User: What is the target, and where does the binder sit?

Model: The target is a bacterial protein containing a thiamine-binding protein domain. The site is an exposed strand edge and the helix beside it, where an 85-residue minibinder docks.

User: Here are the starting sequences.

Target: MKMIIELSVIPIGAGTSLSEYVADVMRVIESSGLKYESHSMGTNIECGWDDVTPLVRKCHEALRAKGVERISTTVRISERTDKPYTMEGKMKSLGEKLNIG

Binder: NDNELEIEIVLEVDANGKADDDDDDDDANSIRVSVDKDDPARLERLRKVVRIFSDMLEDQAPYLSEETRARAKDRMLKALREVLQ

Computed backbone of the complex, before any changes:
Amino acid sequence: MKMIIELSVIPIGAGTSLSEYVADVMRVIESSGLKYESHSMGTNIECGWDDVTPLVRKCHEALRAKGVERISTTVRISERTDKPYTMEGKMKSLGEKLNIG
Amino acid sequence: NDNELEIEIVLEVDANGKADDDDDDDDANSIRVSVDKDDPARLERLRKVVRIFSDMLEDQAPYLSEETRARAKDRMLKALREVLQ
């Protein structure tokens, strides 16, 4: 069963190194094999319940390996309990509303 | 009427173990839960939420004081109580 999460992993006090740490986080997400879509405030990921904690752990481990001391992580989880919830279905519903003439 | 579960988890950790102070940013190391009270699967979903947050706190235990972890667990229990009422 899949759901959509929004994951934001922010190293605190990173300064000019922020882009490097963002890339490290994105490599973790890419290596997970999960379908994802990045945006300016974080990354939307299709995953199951058992995927969430290991993904966060690996993101934190990657940043700590680079010497990051403070991390702020936000996970927003959305699940429909009456039908599958996918990024494609969500975008299709928005497209239908915008195309109503 | 919507069978939707929404959760927000905020986790803040520091390698020095120093939560900056006791200013109450109620969003730090906390969880918010919204679930349809008529959803027949809500208790199963809440159990999974508890598992996820508890596992995150355990994974980050070296970077959280005992006091911060205890407060985070207390905030989780309060959020669950409100949802189950």

How do they fit together?

Model: The binder's first strand pairs with the target's backbone from E69 to E79, while its second helix lies along the target helix running from W49 to R64. All structures and binding effects here are computed, not measured, and may be mistaken. Each mutant is compared with the current lead, initially the starting design.

User: I'm deciding whether to order I7M. Does it bind better or worse?

Model: Neither; predicted binding is about the same. Like isoleucine, methionine on the binder's strand touches target W49 and I77 and keeps the backbone hydrogen bond to I77. Another hydrophobic side chain seems acceptable here.

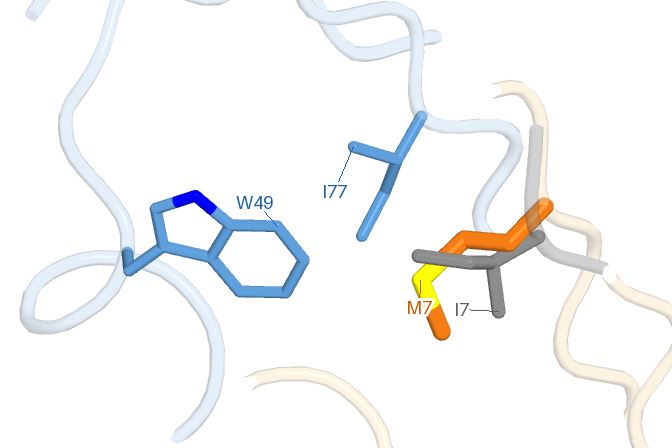
I7M beside target W49 and I77, with the old side chain gray, the new one orange and target residues blue. Each close-up shows one of several predicted models, with close polar atoms joined by dashes; the description keeps to bonds found in a majority of the models.

User: What's I7N likely to do to binding?

Model: Likely nothing overall, though the pose shifts. The polar asparagine leaves target W49 and I77 to hydrogen-bond with E79, and binder L5 moves its backbone pairing from target E79 to T81. The strand appears to slide into a comparable arrangement.

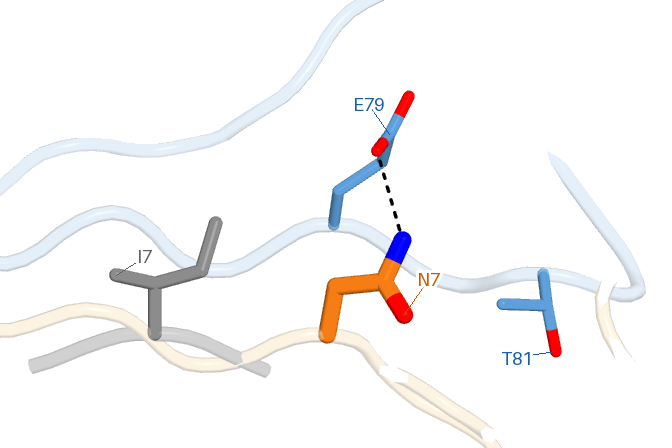
I7N with target E79 and T81, the old binder overlaid on the new pose.

User: Is I7A/D14Q/Q60H expected to enhance or reduce affinity?

Model: It is expected to reduce it. Alanine keeps the backbone bond but loses side-chain contact with target W49 and I77. Binder Q14 still touches target R70, while the new histidine retains target H60 but loses the hydrogen bond to R64. Either loss could contribute.

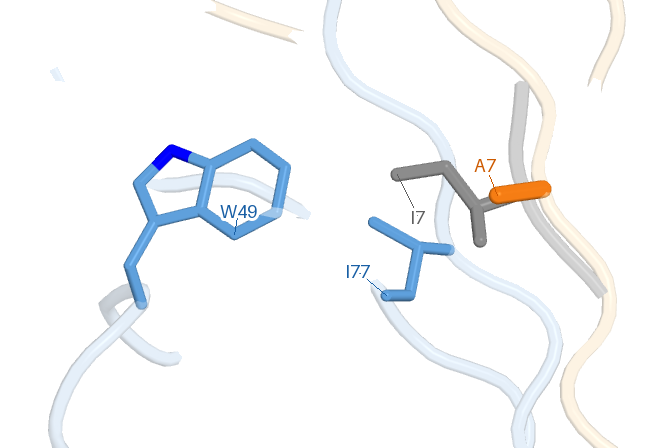
I7A beside target W49 and I77.

User: Summarise the binding consequence of L11T.

Model: Greatly reduced binding is predicted. Binder L11 pairs through its backbone with target T73, whereas threonine only grazes that stretch. Pairing with target I77 and E79 also disappears. Since the original contact is through the backbone, I infer that the larger, more hydrophobic leucine helps hold the strand in position.

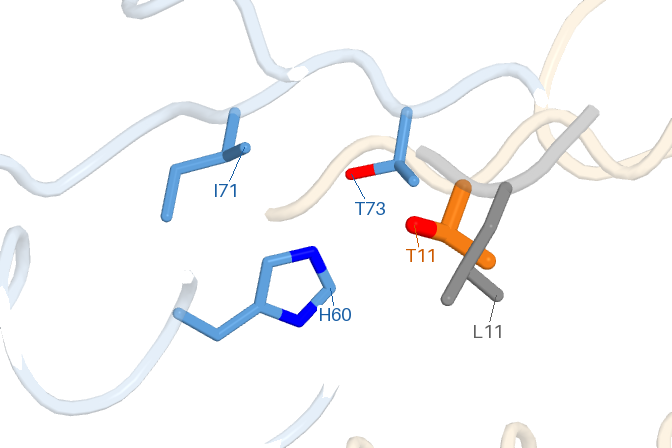
L11T near target H60, I71 and T73.

User: Is N3D/K48Y/Y63D a stronger binder?

Model: No, it is predicted to be weaker. In the binder's opening loop, D3 largely loses touch with target T81. Y48 on the helix still meets target W49, and D63 adds a salt bridge to target R64, but binder Q60 loses its hydrogen bond to that arginine. No single substitution can be blamed.

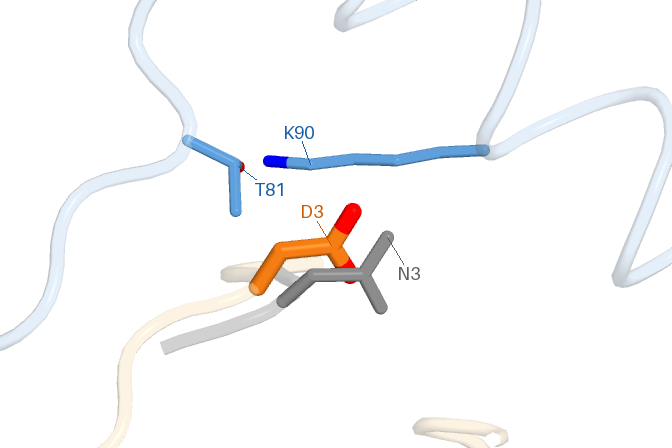
N3D with target T81 and K90, the old binder overlaid on the new pose.

User: Would L5H/L11N/R45V bind better or worse?

Model: Worse; predicted binding drops sharply. Binder H5 trades contact with target W49 for a side-chain hydrogen bond to E79, while V45 gives up the E79 salt bridge and touches W49. N11 keeps its backbone bond to target T73. Putting polar groups in place of both strand leucines may be costly, though the lost salt bridge could matter too.

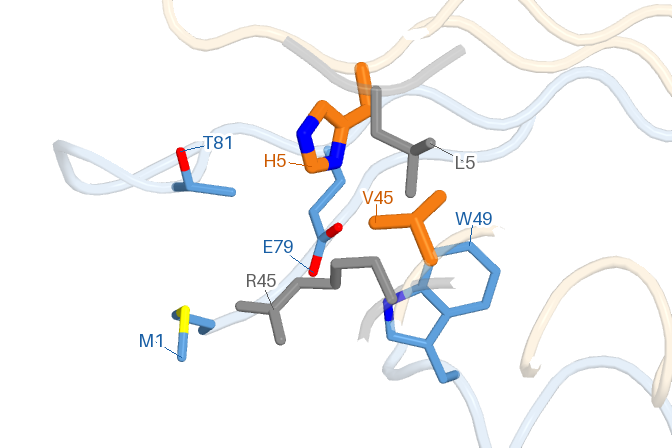
L5H and R45V among target M1, W49, E79 and T81.

User: What's E4Q/L11H/I52L likely to do?

Model: Likely diminish binding severely. The pose shifts: binder Q4, previously at the fringe, now pairs with target I71 and T73, and H11 has no lasting contact. L52 on the helix still meets target W49 and V52. The strand has slipped out of register, plausibly through the loss of L11, although that is not isolated here.

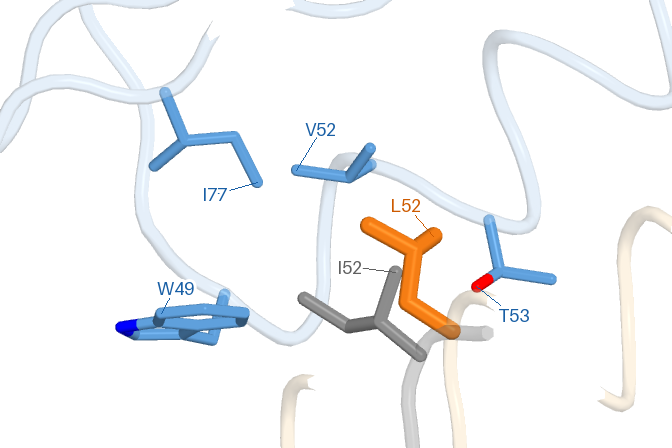
I52L with target W49, V52, T53 and I77.

User: Should I expect I9Y to be affinity-enhancing or affinity-reducing?

Model: Expect it to be reducing. Binder I9 makes a backbone bond to target V75; tyrosine loses it and leans against I77. The pose shifts, and binder L5 and I7 come away from target W49. The aromatic ring is probably too bulky for the middle of this strand.

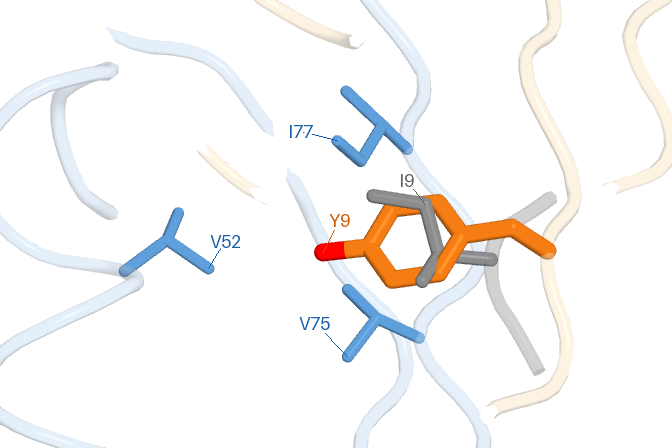
I9Y near target V52, V75 and I77.

User: Sum up the effect of E12N/V13F/K48I.

Model: Reduced binding, by prediction. Binder N12 turns a contact with target S72 into a hydrogen bond, F13 keeps target I71 and also reaches H60, and I48 stays against target W49. These contacts do not explain the decline.

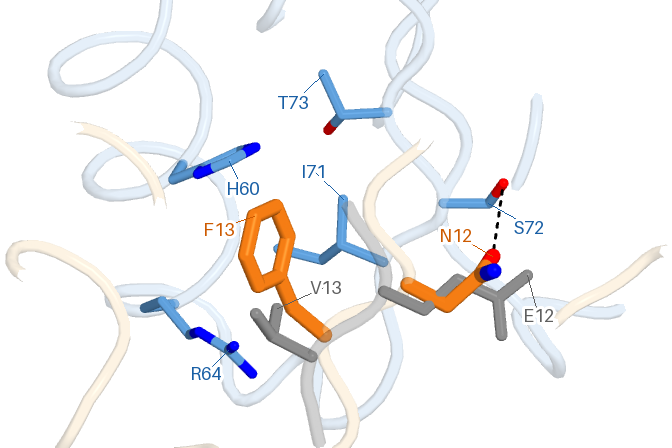
V13F and E12N with target H60, R64, I71, S72 and T73.

User: Does K48R make a stronger binder?

Model: Yes, it is predicted to be stronger, and it becomes the current lead. Arginine rests against target W49 as lysine does, and binder R51 gains a salt bridge to target D50. The flat, charged guanidinium group may suit the tryptophan ring and help seat the helix.

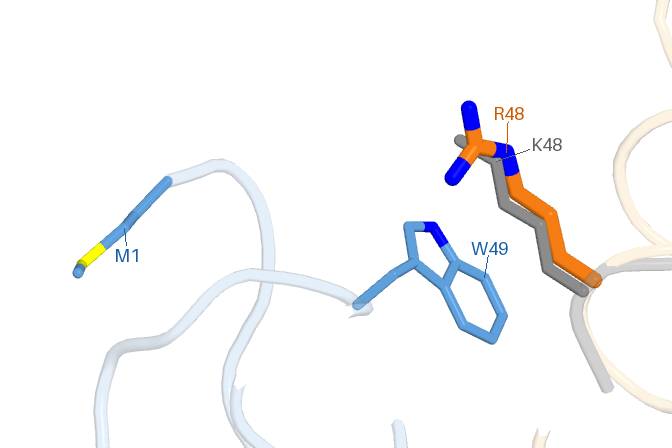
K48R beside target M1 and W49.

User: I'm considering ordering Q60E on that lead. Better or worse?

Model: Worse; modelled binding drops. Binder Q60 hydrogen-bonds to target H60 and R64. Glutamate keeps the H60 contact and forms a salt bridge with R64, so the contacts offer no clear explanation. Perhaps stripping water from the charged group costs more than the bridge returns.

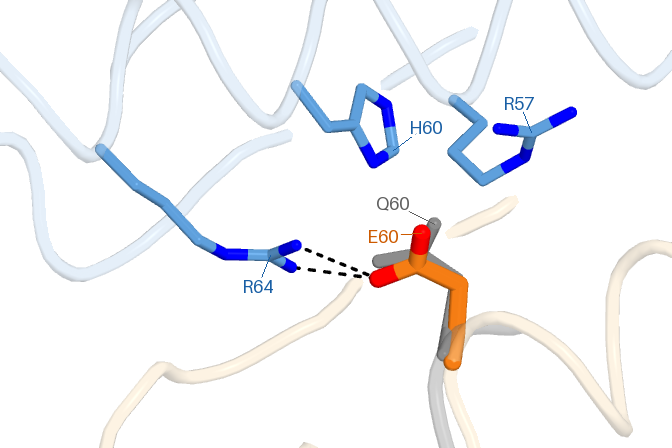
Q60E with target R57, H60 and R64.

User: What is the likely effect of L5R/D14Y/M56T?

Model: Likely a severe loss of binding, with no reliable placement on the target. In the lead, binder L5 touches target W49, D14 forms a salt bridge with target R70, and M56 meets target T53. Disturbing both strand ends and the helix may be too much at once, but the individual costs are unknown.

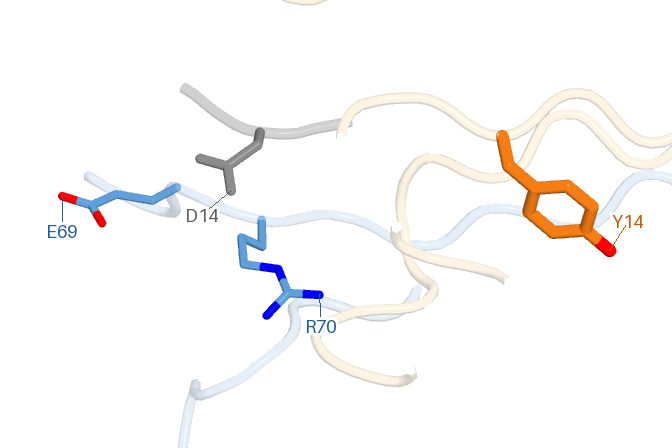
D14Y near target E69 and R70, the mutant overlaid on the earlier design's pose.

User: Is L11T/I52S/Y63Q expected to raise or lower affinity?

Model: It is expected to lower it greatly, and the docking is too uncertain to read new contacts. Serine replaces the hydrophobic side chain against target W49 and V52, and glutamine replaces the ring against target R64. L11T alone is very damaging in the starting design, so it could account for much of this.

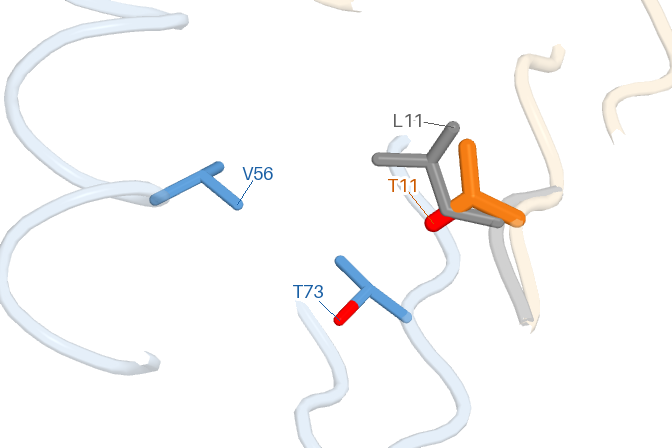
L11T near target V56 and T73.

User: Summarise what N1G/I7V/I52L does to binding.

Model: Enhanced binding is predicted, making this the current lead, with K48R retained. Binder G1 only brushes target D82. V7 keeps target I77 but releases W49, while L52 still touches target W49 and V52. Binder M56 now reaches target V56, and D59 reaches target T53. The helix may be settling more snugly, but the credit belongs to the combination.

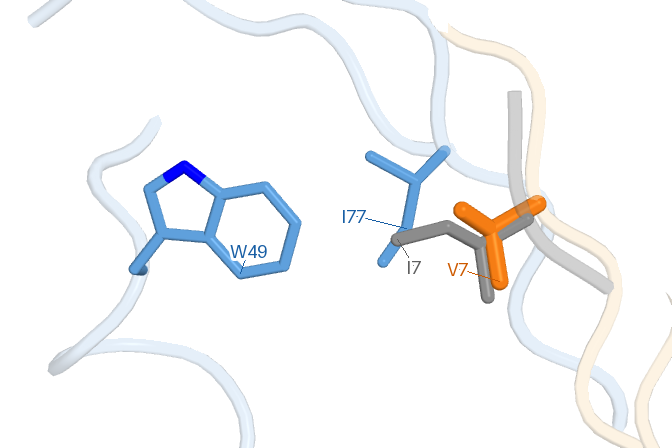
I7V beside target W49 and I77.

User: Is N16K/D21G/A41H stronger than that?

Model: No, it is predicted to bind about as well. Binder loop position 16 only skims target E69 with either side chain, and positions 21 and 41 make no lasting target contact before or after.

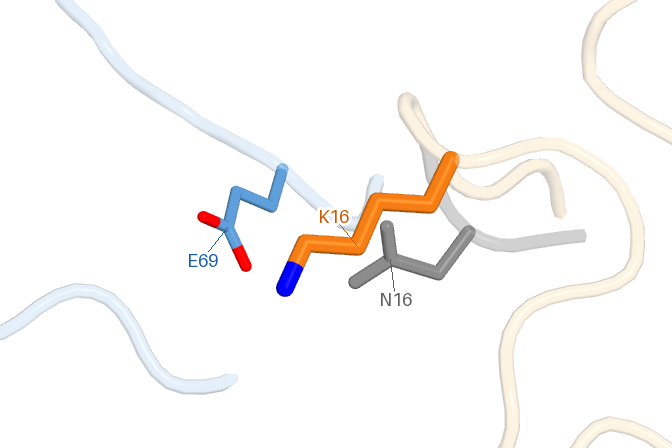
N16K near target E69.

User: If I order A41H alone, does it bind better or worse?

Model: Neither; computed binding is about the same. This binder loop position stays clear of the target as alanine or histidine, so the added ring has no apparent partner.

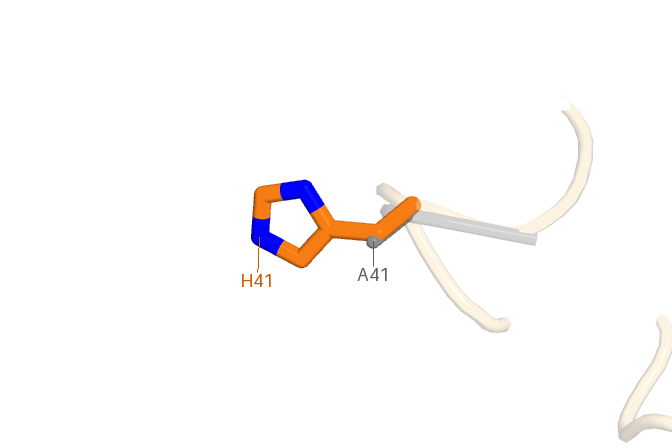
A41H, with no target residue close enough to show.

User: What's N16K alone likely to do?

Model: Likely nothing to binding. Lysine forms a salt bridge with target E69, which asparagine merely grazes. A charge pair at the rim, probably exposed to water, may be worth little.

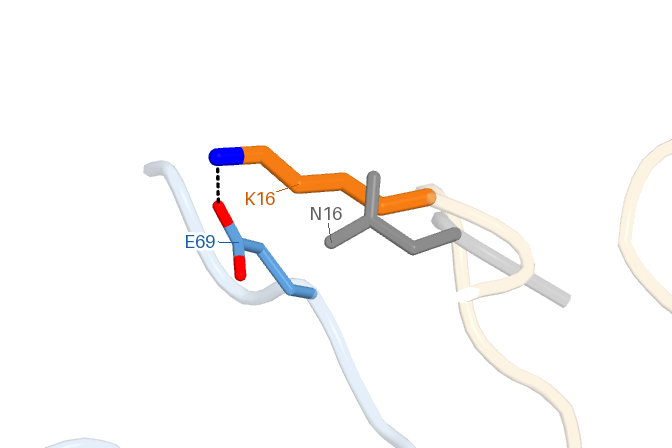
N16K beside target E69.

User: Is D24E expected to enhance or reduce affinity?

Model: It is expected to do neither. Binder loop residue D24 forms a salt bridge with target R70, and the longer glutamate loses steady contact. That bridge appears dispensable.

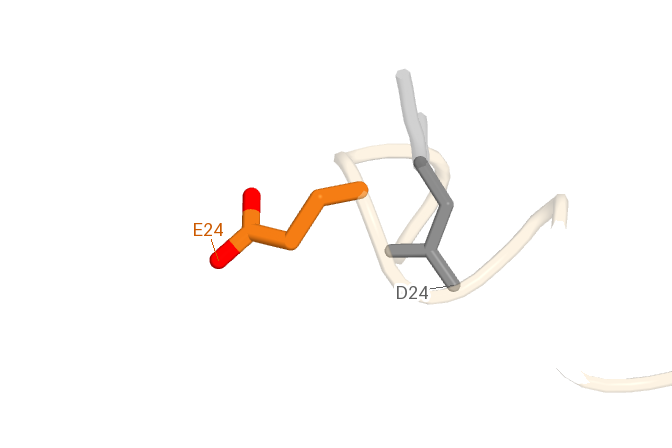
D24E, the old binder overlaid on the new pose, with no target residue close enough to show.

User: Which design comes out best overall?

Model: The one carrying N1G/I7V/K48R/I52L. It is predicted to bind better than the start, with a confidently modelled interface.

Its sequence: GDNELEVEIVLEVDANGKADDDDDDDDANSIRVSVDKDDPARLERLRRVVRLFSDMLEDQAPYLSEETRARAKDRMLKALREVLQ

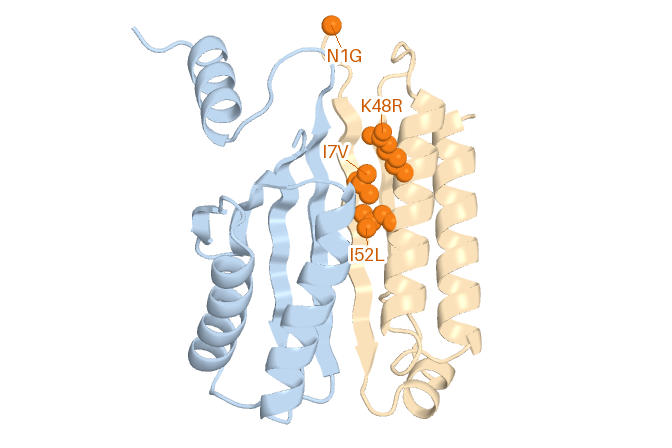
The final complex, with the target pale blue, the binder pale orange and side chains that differ from the start as orange spheres.

User: What does this target want from a binder?

Model: The predictions favor a strand whose backbone, at binder positions 5, 7, 9, 11, 13 and 15, pairs with target E79, I77, V75, T73, I71 and E69. They favor aliphatic side chains along it, especially leucine at 11 and isoleucine rather than tyrosine at 9. Position 7 is more forgiving.

On the binder's helix, they favor arginine at 48 against target W49 and neutral glutamine at 60 facing target H60 and R64. The best design also covers target W49, V52 and V56 with hydrophobic L5, V49, L52 and M56, flanked by salt bridges from binder E8, R45, R51 and D59 to target R76, E79, D50 and R57.

The predictions argue against polar residues at binder position 11, aromatic bulk at 9, and adding salt bridges for their own sake, since the one from K16 brings no predicted gain and the one from E60 accompanies a predicted loss.